The target is 8-oxo-dGTP diphosphatase from Pseudomonadota.

Target sequence: MKEVAAAIIVEHGKVLIARRRPGQILEGHWEFPGGKLEPNETVQECIVRELHEELGIGVTAGEVLTHSIYEYPGGAIKLIAIYAEVKSGEVKLSVHDALDWVYPLELRETRLAPADIRIAEEVILRHA

Starting minibinder sequence: QRRRTPEEKKMEREIAMIALKIYKELKARYEKLAAKLGGEEREELKKKFEKVVAPIQKKMVDGIR

Backbone model:
Amino acid sequence: MKEVAAAIIVEHGKVLIARRRPGQILEGHWEFPGGKLEPNETVQECIVRELHEELGIGVTAGEVLTHSIYEYPGGAIKLIAIYAEVKSGEVKLSVHDALDWVYPLELRETRLAPADIRIAEEVILRHA
Amino acid sequence: QRRRTPEEKKMEREIAMIALKIYKELKARYEKLAAKLGGEEREELKKKFEKVVAPIQKKMVDGIR
Repeated sequence: MKEVAAAIIVEHGKVLIARRRPGQILEGHWEFPGGKLEPNETVQECIVRELHEELGIGVTAGEVLTHSIYEYPGGAIKLIAIYAEVKSGEVKLSVHDALDWVYPLELRETRLAPADIRIAEEVILRHA
Repeated sequence: QRRRTPEEKKMEREIAMIALKIYKELKARYEKLAAKLGGEEREELKKKFEKVVAPIQKKMVDGIR
């Protein structure tokens, strides 16, 4: 089962989400940014690396919030949500075509990727 | 096992995007053929479709982050 780290970044009561660029599976869906763990990589290391690669920003990793196991037809993923704080850099998009800072309750009206829905529910519970 | 290079990650994303295009085409053709069939023939076509697309769907999941 593939393990994927996803960043929960909260600033001024809002959480960061990113929209998947056209041409990809789940194009146009919003997600918490992140990516696949590499061999021998911790979740913390993964989120630091992935946010640098995908968004051009430097972050520090915090505590794991929760995880979600979602079964796609081609296989399951374990999505591990981990808190992160932006420390440096300016956003440069690559695999996303939009970013947004949303209040937690707005996540209910957001077209989220299926695996991110349960993560969003926990974000709402803790930060709304 | 070793960590993927940036080039390998890009290639995997491109393969996943191609797999999605192939799946969409196969699904559209499957739906048109299945609409013309009933009963046992439709079930047999569904099973063949599922077997053919299974490896494609696995590659598509590689494109989920």

All structures and outcomes described here are model predictions rather than laboratory measurements.

## Variant 1: Q57G

Q: What does Q57G do in the binder's second helix?

A: It scores below the starting design, which remains the template, the best design so far. Q57 rests against P73 in a target loop, whereas glycine only grazes P73 and G74. The lost packing may contribute, as may glycine's low preference for helices.

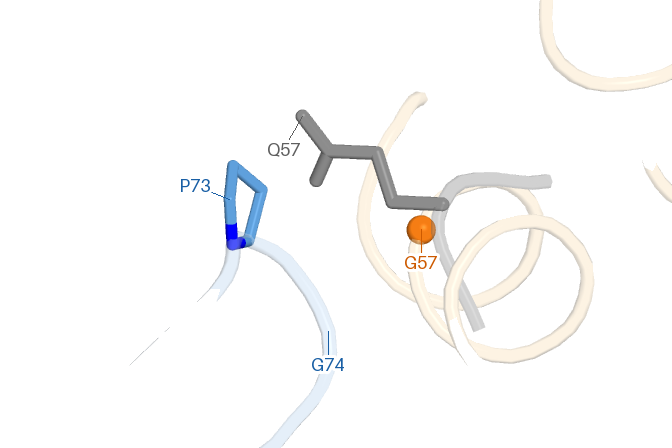
Q57G is shown near target P73 and G74, with the old side chain in gray, the new one in orange and target residues in blue. Here and below, any dashes link polar atoms that lie close in one sampled model; only those that persist from model to model count as bonds in the text.

## Variant 2: R13I+R65E

Q: How does the binder respond to R13I+R65E?

A: The pair scores far below the template and is dropped. R13, in the first helix, lies against target V95. R65, the binder's last residue, touches target V4, E31 and L79 and forms salt bridges with E31 and D116. The variant cannot be placed reliably, so its contacts are unknown. Reversing the charge beside acidic partners is a plausible cause, but R13I may contribute too.

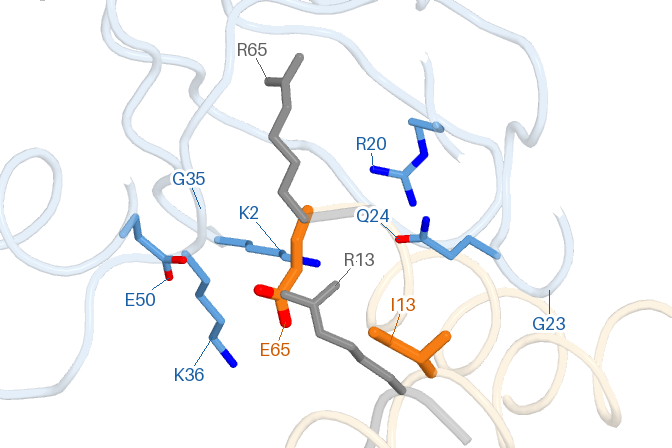
R13I+R65E is shown with target K2, R20, G23, Q24, G35, K36 and E50.

## Variant 3: M60I+D62A

Q: What follows from M60I+D62A in the second helix?

A: Together they are predicted to destabilize the complex greatly, and the template stays. M60 sits against target I25, while the shorter, branched isoleucine only brushes I25 and P73. A62 loses the aspartate's salt bridge to target K2, although its backbone hydrogen-bonds to K2 and K36. Either mutation could be responsible.

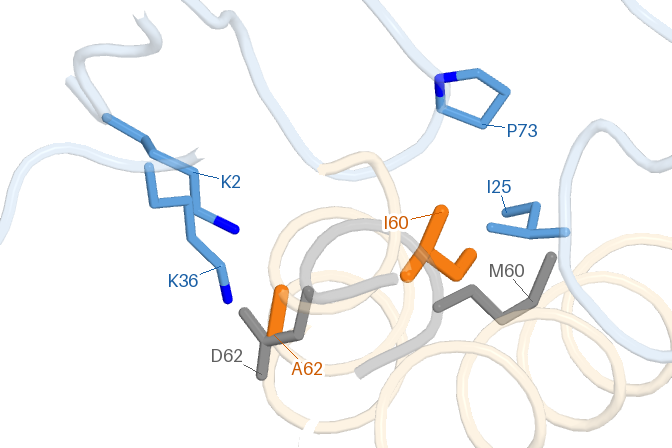
M60I+D62A is shown with target K2, I25, K36 and P73.

## Variant 4: K9R

Q: What is the effect of K9R in the first helix?

A: K9R is predicted to stabilize the complex and is carried into the new template. Lysine forms salt bridges with target E50 and E53, close to the positively charged R49. Arginine pairs with E38 and E53 and lies against R49. Its broad, flat guanidinium group probably spans these acids well and tolerates a neighboring arginine. Elsewhere, binder R3 gains a hydrogen bond to the backbone of target P39.

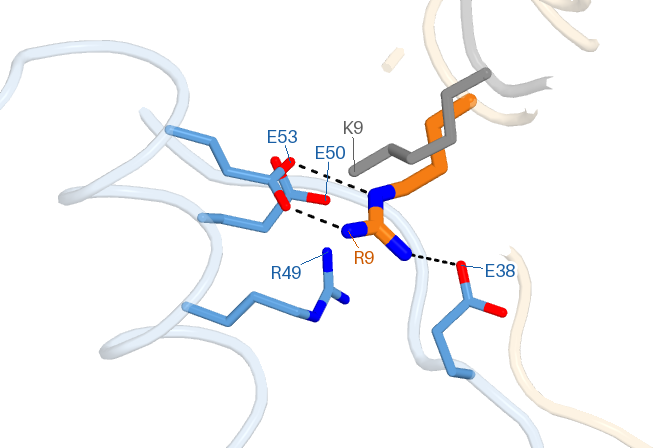
K9R is shown with target E38, R49, E50 and E53.

## Variant 5: Q57M

Q: How does Q57M compare with the template?

A: It scores far below and is not kept. Methionine rests on target P73 just as glutamine does, so touching that proline is not enough. Binder L20 shifts from target Q24 to I25, and binder R65 loses its contacts with K36 and L79. This suggests a small change in how the binder sits, but does not clearly explain so large a drop.

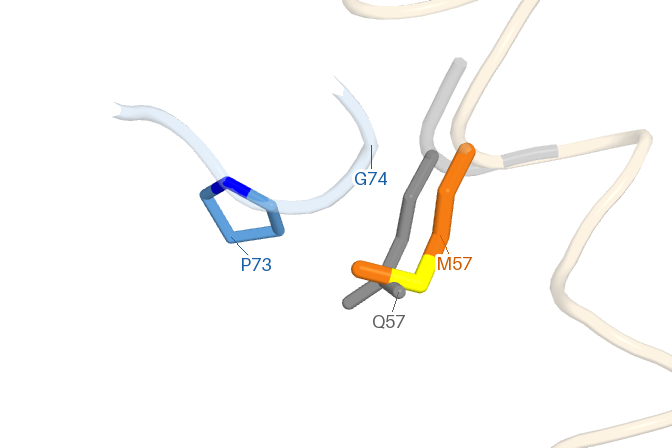
Q57M is shown with target P73 and G74.

## Variant 6: E12N+I64L

Q: What happens with E12N+I64L, one mutation in each helix?

A: A large destabilization is predicted, so neither is retained. E12 forms a salt bridge with target K36, whereas neutral N12 finds no lasting partner. L64 keeps the isoleucine's contacts with target R20, I25, L26 and Y72, but the backbones of binder D62 and G63 lose their hydrogen bonds to K36 and R20, respectively. The missing salt bridge is a likely factor, though leucine's different shape may also matter.

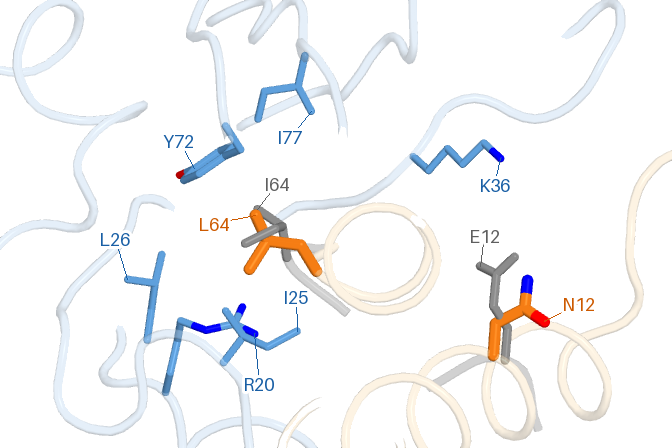
E12N+I64L is shown with target R20, I25, L26, K36, Y72 and I77.

## Variant 7: R65F

Q: What does R65F do at the binder's C-terminus?

A: R65F scores below the template and is set aside. Arginine forms salt bridges with target E31 and D116 and a hydrogen bond to the backbone of F32. Phenylalanine gives these up and nestles among V4, K36, Y70, Y72, I77 and A115. This largely hydrophobic packing apparently cannot replace the polar interactions.

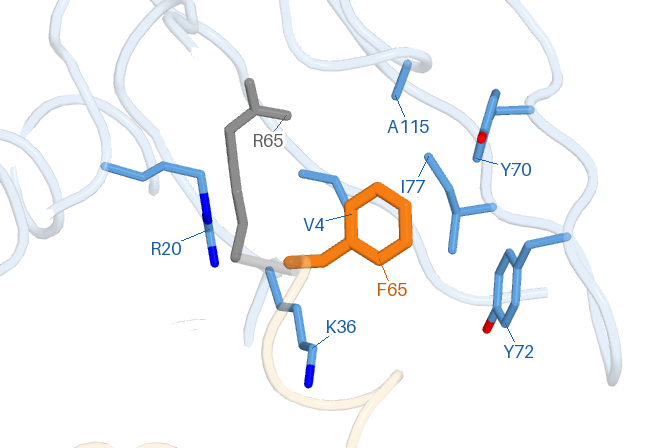
R65F is shown with target V4, R20, K36, Y70, Y72, I77 and A115.

## Variant 8: M17Y+Q57G

Q: Where does M17Y+Q57G land?

A: It scores about level with the template, which is unchanged. In the first helix, Y17 touches target G23 and Q24 as methionine does. G57 loses the contact with target P73 and only skims G74, while binder A16 and L20 gain contact with I25. Since Q57G alone scores below the starting design, tyrosine may offset a cost, but the template now also carries K9R, so the comparison is indirect.

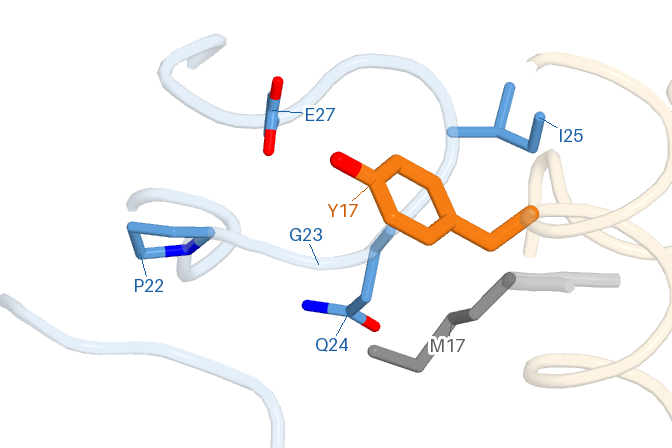
M17Y is shown with target P22, G23, Q24, I25 and E27.

## Variant 9: M17N+K24N

Q: What comes of M17N+K24N in the first helix?

A: The pair scores above the template, and both mutations join K9R in the new one. N17 keeps the contact with target Q24 and gives up G23. Binder K24 only grazes target E27, and N24 has no consistent partner. Farther away, binder R65 gains contact with target G34. A small polar residue may suit the edge of the Q24 loop, but the contacts do not clearly explain the gain or assign it to either mutation.

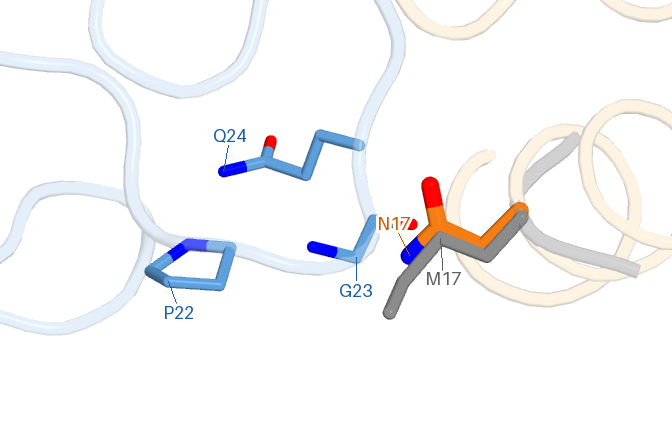
M17N is shown with target P22, G23 and Q24.

## Variant 10: R65S

Q: How does the complex fare with R65S?

A: The mutation is predicted to destabilize it, so R65 stays. Arginine lies along target V4, E31, G34 and G35 and pairs with E31 and D116. Serine makes only glancing contacts with V4, R20, E31, G34, G35 and E54. Like phenylalanine, it lacks the positive charge that this acidic site appears to favor.

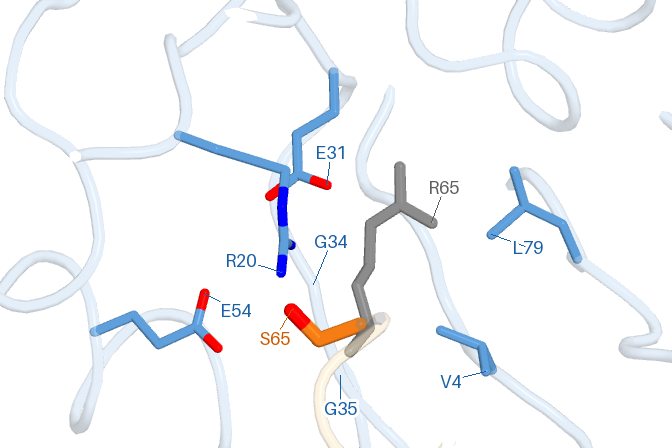
R65S is shown with target V4, R20, E31, G34, G35, E54 and L79.

## Variant 11: D62Q

Q: What difference does D62Q make?

A: Predicted stability hardly changes, and the template keeps D62. Aspartate forms a salt bridge with target K2 and a hydrogen bond from its own backbone to K36. Glutamine hydrogen-bonds to K36 through its side chain and to K2 through its backbone. The negative charge therefore seems dispensable when a polar side chain can still engage these lysines.

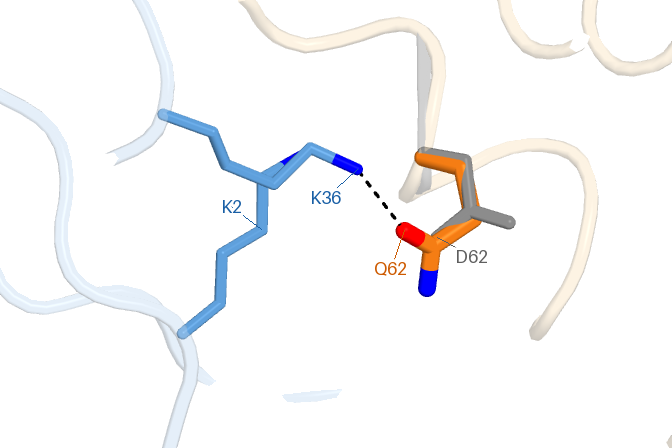
D62Q is shown with target K2 and K36.

## Variant 12: R3L+R9E

Q: What is the result of R3L+R9E?

A: This variant falls far below the template and is discarded. R3, in the N-terminal loop, touches target E38 and E41, hydrogen-bonds to the backbones of P39 and N40, and forms a salt bridge with E45. Leucine keeps only the E38 contact. E9 gains a salt bridge with target R49 but faces the like charges of E38, E50 and E53. Both mutations remove positive charge from an acidic surface, and their costs cannot be separated.

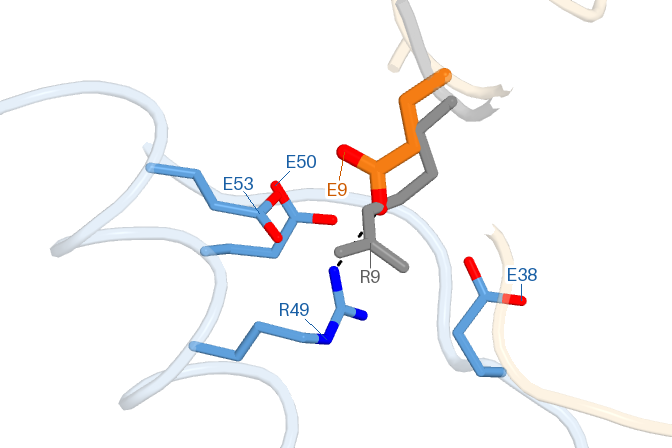
R9E is shown with target E38, R49, E50 and E53.

## Variant 13: R9H

Q: What does R9H do to the complex?

A: It is predicted to destabilize it strongly, and R9 is retained. The salt bridges to target E38 and E53 disappear, along with the packing against R49, leaving only a faint contact with E50. Histidine is shorter and mostly uncharged at neutral pH, which probably makes it a poor partner for these acids.

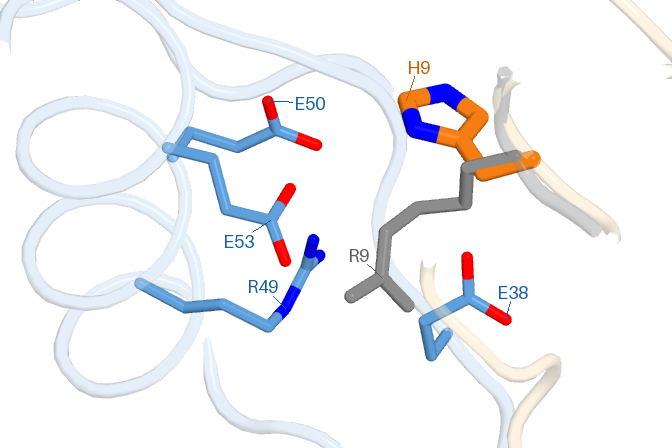
R9H is shown with target E38, R49, E50 and E53.

## Variant 14: R9K+N17M

Q: How does R9K+N17M, which restores the starting residues at both positions, perform?

A: It scores far below the template and is not adopted. K9 forms salt bridges with target E38, E50 and E53 but does not lie against R49. M17 touches target G23, Q24 and I25, and binder R3 loses its hydrogen bonds to the backbones of P39 and N40. The drop agrees with the earlier preference for arginine at position 9, though N17M may share in it. K24N is still present and does not preserve the gains by itself.

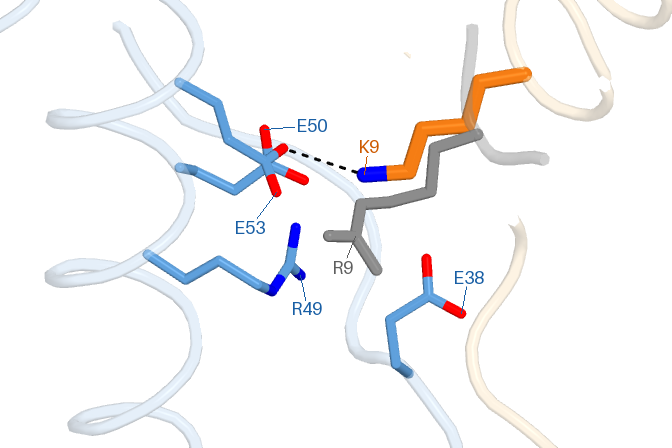
R9K is shown with target E38, R49, E50 and E53.

## Variant 15: V61L

Q: What changes with V61L in the second helix?

A: The variant scores about the same as the template, so V61 remains. Valine touches target G74, while the longer leucine reaches K2, Y72, G75 and I77. There seems to be room for either residue, and the wider contact brings no clear predicted benefit.

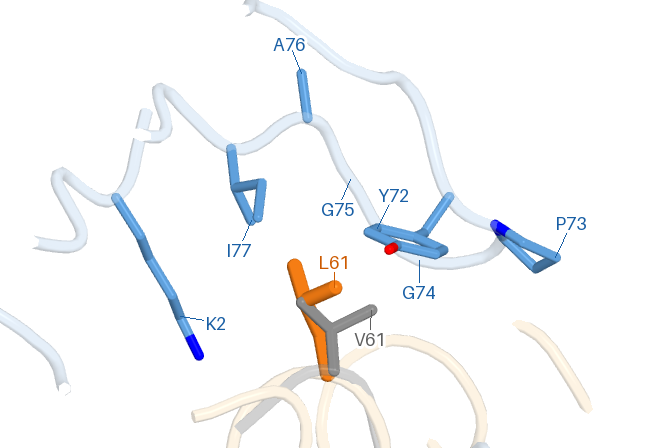
V61L is shown with target K2, Y72, P73, G74, G75, A76 and I77.

## Variant 16: R65E

Q: What does R65E do on its own?

A: It is predicted to destabilize the complex and is not kept. The salt bridges with target E31 and D116 and the hydrogen bond to F32 are lost. Glutamate rests against G35, near the like charges of E50 and E54. As with phenylalanine and serine, losing the arginine's pairing with the acids is the likely cost. The drop is smaller than for R13I+R65E, but the templates differ, so the role of R13I remains uncertain.

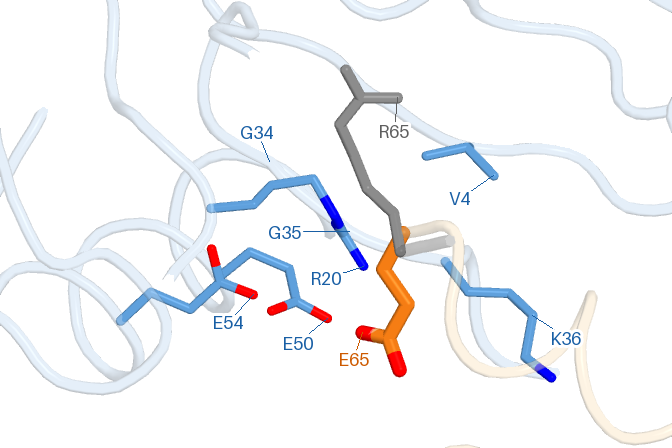
R65E is shown with target V4, R20, G34, G35, K36, E50 and E54.

## The resulting design

The best design overall carries K9R+M17N+K24N. It scores far above the starting design, and its interface is predicted with confidence.

Final sequence: QRRRTPEERKMEREIANIALKIYNELKARYEKLAAKLGGEEREELKKKFEKVVAPIQKKMVDGIR

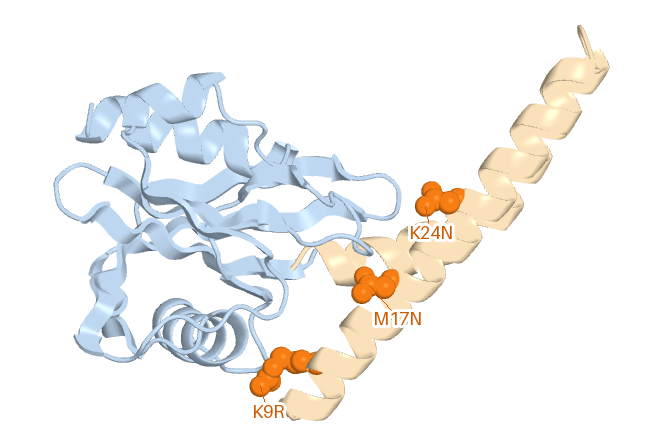
The whole final complex is shown with the target in pale blue, the binder in pale orange and the side chains that differ from the start as orange spheres.

## What this target wants from a binder

The predictions favor arginine at two acidic sites. Binder R9 pairs with target E38 and E53 while lying against R49, and it outscores both lysine and histidine. Binder R65 reaches target E31, D116 and the backbone of F32, where aromatic, small polar and acidic replacements all score lower. Acidic residues are best avoided at both positions.

In the modelled interface, binder R3 also pairs with target E45, E12 pairs with K36, and M60 and I64 cover I25. These are sensible to keep, although each is changed only alongside another mutation. At binder position 57, beside target P73, glutamine is favored over a lone change to glycine or methionine. Asparagines at binder positions 17 and 24 are favored as a pair.

There is more freedom at binder position 61, which accepts valine or leucine, and at 62, which accepts aspartate or glutamine. Overall, the predictions favor preserving well-placed positive charges over trading them for additional hydrophobic contact.